Student: The target is a GIY-YIG domain-containing protein from the PVC group, possibly just one domain: MYFVYILYCPETGLSYVGHTSHLILRYYEHRDGMSRWTRRMRSPFLVYWEHFESRSEAMRREKYFKHGCGFRVRGEIIQRFTVEWM

The starting binder is a nanobody, numbered sequentially along its chain: QVQLQESGGGLVQAGDSLRLSCAASGRTSSDDIMGWFRQAPGKEREFVAASLVTNEYADSVKGRFTISRNNAKNTVYLQMNSLKPEDTAVYYCVAFVVEKDSGGAYDLLGVYWGQGTQVTVSS

In silico complex, binder last:
């Protein structure tokens, strides 16, 4: 079982897309500053995830969110979170 | 609004077992992620276990603790075997409350915590 997830920090406006086999463990590694990139997010929120049976499916979905139309969809997901959180 | 009520904590001897329960009420669903964190005096709160499509455990409890869930009762359980003095902490239930979108993905709506239950393991 593999997950694609999106982190978002409202304070900085930064977001991050990753994949993992251990969603909650990986999220808290980011919160603890164990990832160099996400350390700068300070208080990342886990705003989105999906699960897949294979790693290759998860990697394709991660790549989708990083480029083109998928990058715009990522922005829409973050916008929904900010509206609903408020 | 979600309320979480932990139960099952207490004082036990090293090597004993305990089972914690956490009942959720309010706006919850079987898609929510439920789990357990713990905090010992003077330490930061740390991850213990989470119940989702594949259960997750902290390395320090793997093989000794088992998380399980009864969706009909909106209740998550933590079976703690072979307890050690190092497991002494306040154990907190957590719920990541979600909404499933049209594509089958999950959006976070909120994170809710229980008030905690004390587990004390004496040698």
């Amino acid at each position: 079982m593999y997950f694609v997830y999106i982190l978002y920090c409202p304070e900085t406006g930064l977001s991050y897309v990753g994949h993992t086999s251990h969603l909650i463990l990986r999220y808290y590694e980011h919160r603890d500053g164990m990832s160099r990139w996400t350390r700068r997010m300070r208080s990342p929120f886990l705003v989105y995830w999906e699960h897949f049976e294979s790693r290759s499916e998860a990697m394709r979905r991660e790549k989708y969110f990083k480029h083109g139309c998928g990058f715009r969809v990522r922005g829409e997901i973050i916008q929904r979170f900010t509206v609903e959180w408020m | 609004q979600v309320q979480l009520q932990e139960s099952g904590g207490g004082l036990v001897q090293a090597g004993d077992s305990l089972r914690l329960s956490c009942a959720a009420s309010g706006r919850t669903s079987s898609d929510d992620i439920m789990g357990w964190f713990r905090q010992a005096p003077g330490k930061e709160r740390e991850f213990v276990a989470a119940s989702l499509v594949t259960n997750e455990y902290a390395d320090s409890v793997k093989g000794r603790f088992t998380i399980s869930r009864n969706n009909a009762k909106n209740t998550v359980y933590l079976q703690m075997n072979s307890l050690k003095p190092e497991d002494t902490a306040v154990y907190y239930c957590v719920a990541f409350v979600v909404e499933k979108d049209s594509g089958g993905a999950y959006d976070l709506l909120g994170v809710y915590w229980g008030q905690g239950t004390q587990v004390t393991v004496s040698s």

How does it sit?

Tutor: All structures and outcomes here are computed predictions, not measurements. The nanobody's framework and CDR2 cover the target helix that begins at Leu23, while CDR3 pairs with a target strand through backbone hydrogen bonds to Val47 and Trp49.

Student: Binder Glu56 touches target His22 and hydrogen-bonds to the backbone of Leu23, Ile24 and Leu25. Would E56N tighten or loosen the grip?

Tutor: Loosen it greatly, by prediction, leaving no reliable pose. A carboxylate suits the exposed amides at a helix's start, and asparagine, shorter and neutral, probably cannot cap them.

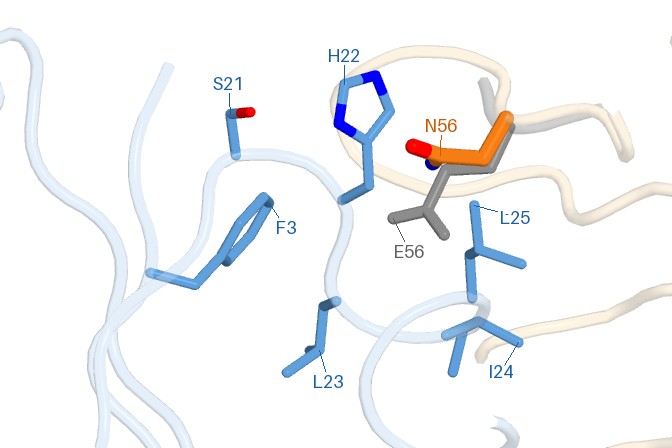
E56N beside target His22, Leu23, Ile24 and Leu25, with the old side chain gray, the new one orange and target residues blue. These views use one predicted model apiece and draw its polar contacts as dashes; some don't hold up in repeat predictions, and the text doesn't count them.

Student: Binder Asp101 grazes target Tyr48 and Arg80; binder Leu108 rests on target Leu46 and pairs with Val47. Is D101F+L108Y an improvement or a regression?

Tutor: A predicted regression, with the placement uncertain. Either new ring might fit poorly.

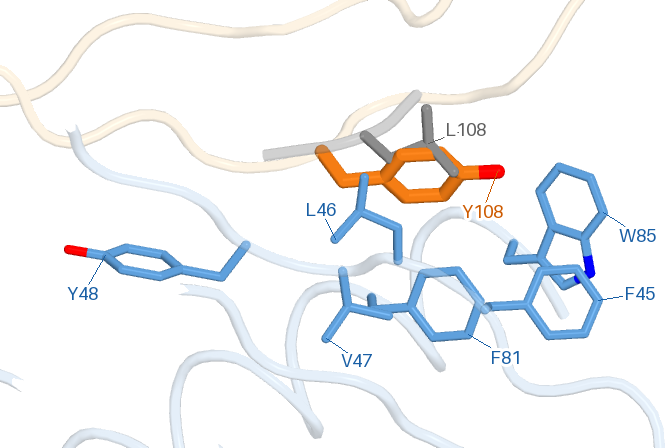
L108Y beside target Leu46 and Val47.

Student: Binder Ala50 lies against target Ile24. Tell me if A50I compromises binding.

Tutor: Yes, modelled binding suffers badly. No convincing complex forms, perhaps because there is room only for a small side chain.

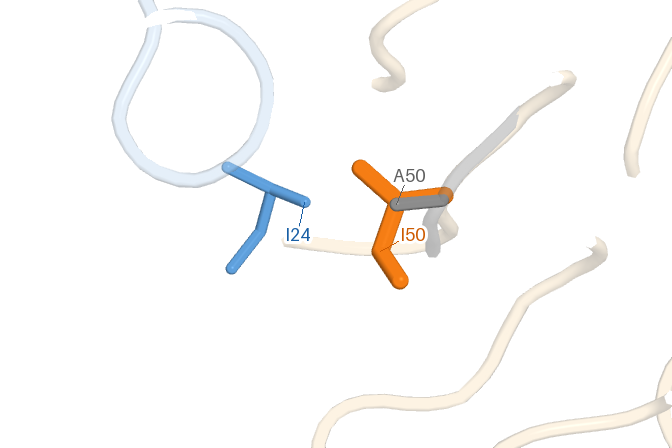
A50I beside target Ile24.

Student: Binder Val53 contacts target Met1, Phe3 and His51, and binder Gly110 brushes target Trp85. Does V53W+G110A favour or disfavour binding?

Tutor: It strongly disfavours predicted binding, and the pose is unresolved. Tryptophan may be too bulky, or the loop may need glycine's flexibility.

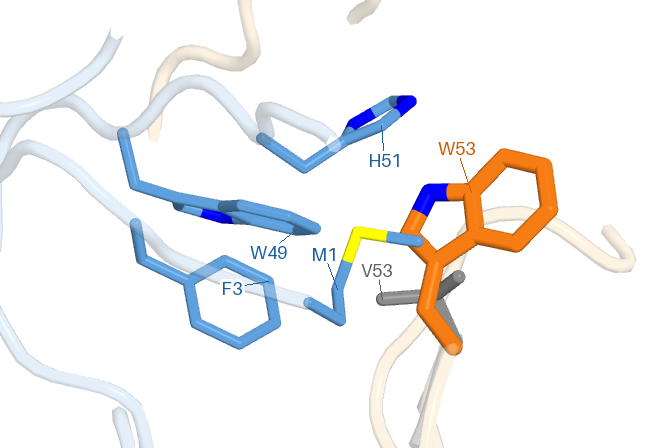
V53W beside target Met1, Phe3 and His51.

Student: Binder Ile33 meets target Ile24 and Trp49; binder Leu52 meets target Phe3 and Leu23. Your verdict on I33V+L52E: tighter, looser or the same?

Tutor: Much looser, as computed, with no dependable pose. Putting a charge among hydrophobic residues is plausibly costly, though trimming the isoleucine could also matter.

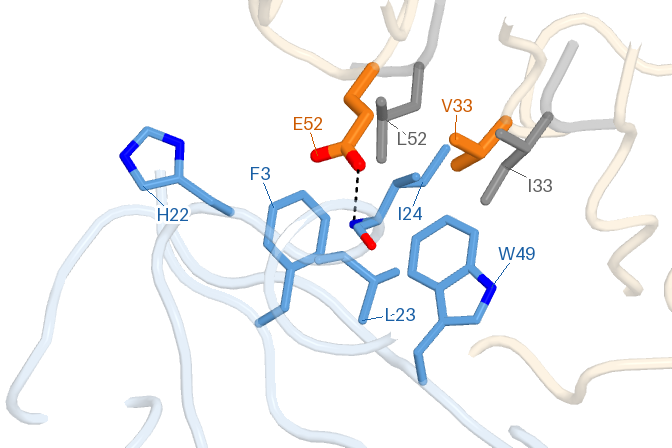
I33V+L52E beside target Phe3, Leu23, Ile24 and Trp49.

Student: Binder Ala105 sits on target Tyr48 and Glu50, and binder Leu108 on target Leu46. Would A105Y+L108R tighten or loosen the grip?

Tutor: The expected grip is far looser, and the nanobody has no clear placement. Crowding at 105 or charge at 108 could be responsible.

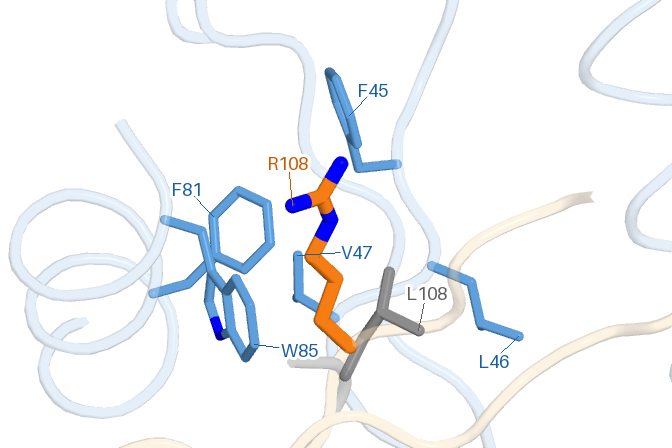
L108R beside target Leu46, Val47 and Phe81.

Student: Binder Val98 leans on target Trp49, while binder Gly110 just reaches target Trp85. Is V98K+G110D a step up or down from the incumbent?

Tutor: A large step down in predicted binding, without a trustworthy pose. Both changes put charges near aromatic rings, where shedding water may go uncompensated.

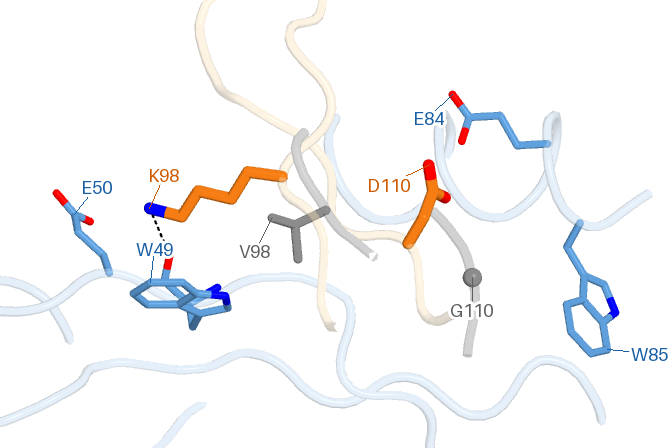
V98K+G110D beside target Trp49, Glu50, Glu84 and Trp85.

Student: Binder Gly103 has no lasting contact with the target. Does G103N compromise binding?

Tutor: It doesn't; it strengthens predicted binding, and this candidate becomes the incumbent. Asn103 makes no consistent contact either, so the contacts don't explain the gain.

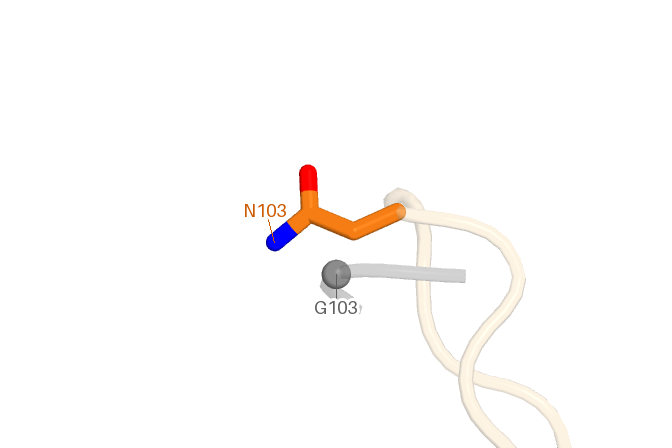
G103N, with no target residue near enough to draw.

Student: Does A105Y alone, replacing the alanine against target Tyr48 and Glu50, favour or disfavour binding?

Tutor: It heavily disfavours modelled binding, and no settled pose emerges. Tyrosine probably overfills the site. That could account for the A105Y+L108R result, though it doesn't clear arginine.

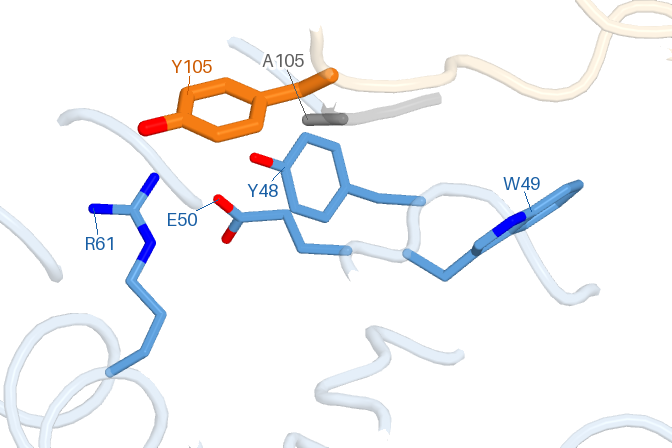
A105Y beside target Tyr48, Trp49 and Glu50.

Student: Binder Val53 touches target Met1, Phe3 and His51, and binder Asp107 forms a salt bridge with target Arg80. Is V53I+D107Y tighter, looser or the same?

Tutor: Far tighter, by prediction, so both changes join G103N in the incumbent. Binder Ile53 keeps target Met1 and His51, while binder Tyr107 lies across target Tyr48, Ile77 and Arg80. Binder Glu99 now bridges to that arginine, and binder Tyr106 gains target His51. Broader packing with a replacement salt bridge may explain it, but this candidate cannot separate the two changes.

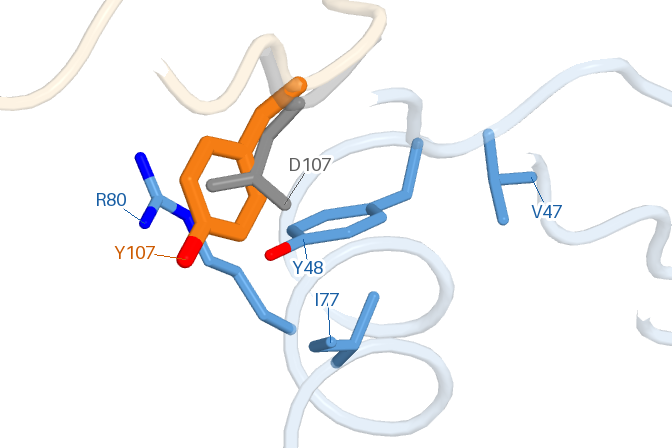
D107Y beside target Tyr48, Ile77 and Arg80.

Student: Binder Ile33 contacts target Ile24 and Trp49, and binder Gly104 skims target Glu50. Would I33Y+G104L tighten or loosen the grip?

Tutor: Loosen it sharply, as modelled. Binder Tyr33 touches target Leu23 and Ile24 and hydrogen-bonds to Trp49, and binder Leu104 pairs with target His51's backbone. However, binder Leu52 loses target Phe3 and Leu23, and binder Ala105 loses target Glu50. The lost packing seemingly outweighs the new bonds.

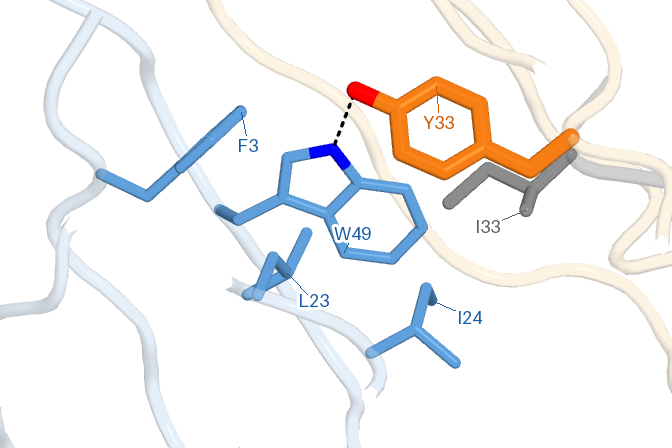
I33Y beside target Leu23, Ile24 and Trp49.

Student: Binder Ile53 rests on target Met1 and His51, and binder Tyr107 on target Tyr48, Ile77 and Arg80. Is I53P+Y107T an improvement or a regression?

Tutor: A large predicted regression. The proline retains only target Met1, and the threonine scarcely reaches target Val47 and Tyr48. Both sites lose packing, so either may contribute.

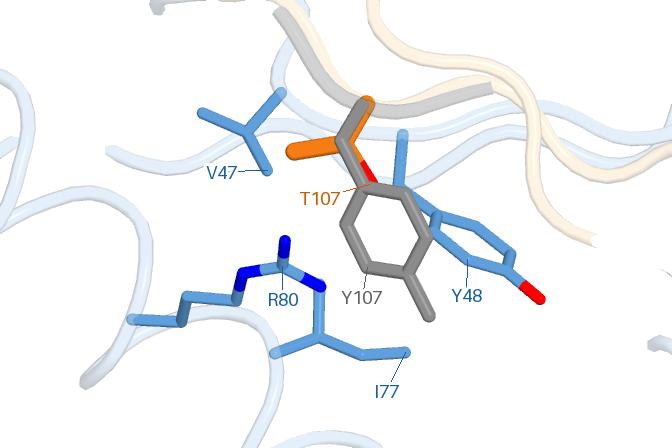
Y107T beside target Val47, Tyr48, Ile77 and Arg80.

Student: Tell me if Y107Q, removing the ring from those same three target partners, compromises binding.

Tutor: Yes, computed binding weakens. The glutamine touches target Tyr48 and hydrogen-bonds to Arg80 but misses Ile77. The ring's broad surface appears worth more here than a polar bond.

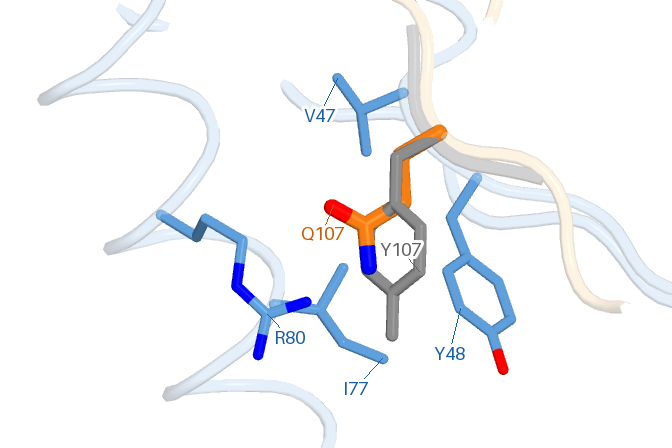
Y107Q beside target Tyr48, Ile77 and Arg80.

Student: Does I33Y alone, replacing the isoleucine against target Ile24 and Trp49, favour or disfavour binding?

Tutor: It greatly disfavours predicted binding. The tyrosine contacts and hydrogen-bonds to target Trp49, but binder Leu52 again loses target Phe3 and Leu23, and binder Ile53 loses target Met1. The larger ring probably pushes CDR2 away, even without G104L.

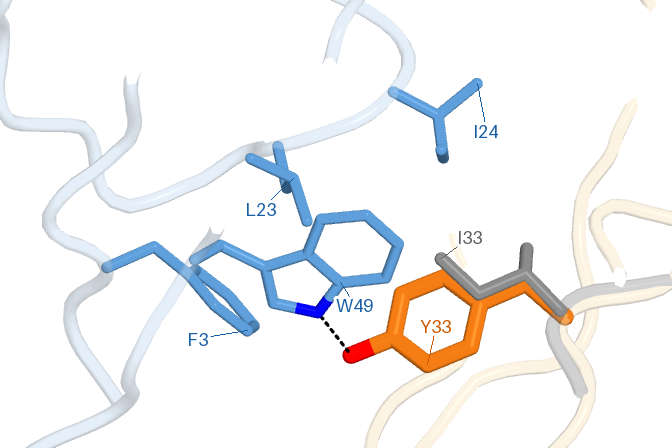
I33Y beside target Phe3, Leu23, Ile24 and Trp49.

Student: E56L replaces the glutamate bonded to the target backbone at Leu23, Ile24 and Leu25. Tighter, looser or the same?

Tutor: Much looser in the prediction, with no credible pose. Leucine's side chain cannot accept hydrogen bonds. Together with E56N, this suggests the helix needs glutamate's reach and charge.

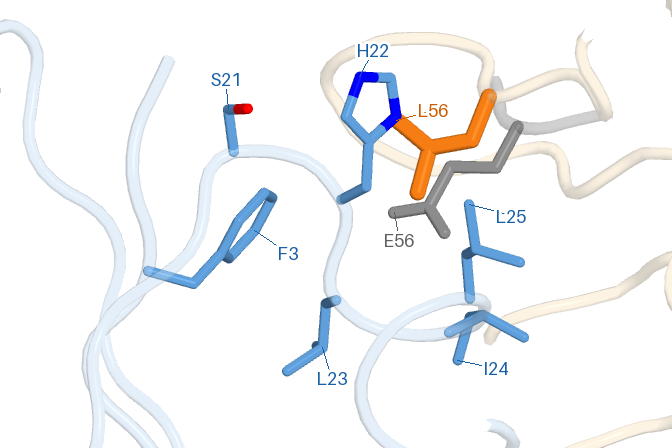
E56L beside target His22, Leu23, Ile24 and Leu25.

Student: Binder Ile53 contacts target Met1 and His51. Would reverting it with I53V tighten or loosen the grip?

Tutor: Neither, likely: predicted binding is about level, and the incumbent stays. Valine keeps both contacts and regains target Phe3. Since either residue serves, D107Y evidently supplies the earlier gain.

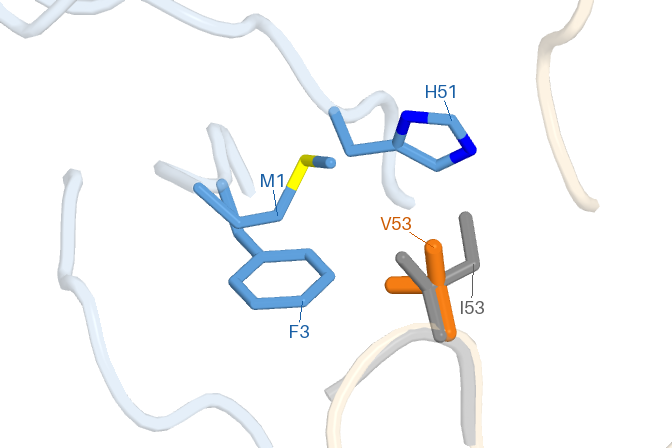
I53V beside target Met1, Phe3 and His51.

Student: Which design is best overall?

Tutor: The one carrying V53I+G103N+D107Y, with a confidently modelled interface and far better predicted binding than the start: QVQLQESGGGLVQAGDSLRLSCAASGRTSSDDIMGWFRQAPGKEREFVAASLITNEYADSVKGRFTISRNNAKNTVYLQMNSLKPEDTAVYYCVAFVVEKDSNGAYYLLGVYWGQGTQVTVSS

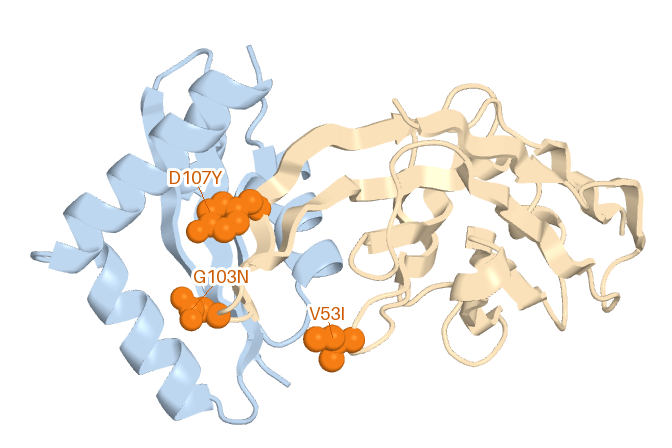
The final complex, with the target pale blue, the binder pale orange and the side chains changed by V53I+G103N+D107Y as orange spheres.

Student: What does this target want from a binder?

Tutor: At the start of the target's Leu23 helix, the predictions favour a cap from binder Glu56. Around it they favour snug hydrophobic residues on the binder: Ile33, a small Ala50, Leu52, and valine or isoleucine at 53. Binder Phe37, Phe47 and Phe96 also cover that helix, though no candidate varies them.

Along the target strand, they favour a small binder Ala105, backbone pairing through binder Tyr106 and Leu108, and an aromatic binder Tyr107 spanning target Tyr48, Ile77 and Arg80, with binder Glu99 supplying the salt bridge. Binder Asn103 helps for reasons unexplained.

They argue against removing the carboxylate at binder position 56, adding bulk at 33, 50 or 105, or putting a smaller polar residue at 107. Charges at the binder's hydrophobic contacts also look risky, although that evidence comes only from paired changes. An extra hydrogen bond appears a poor trade when it costs existing packing.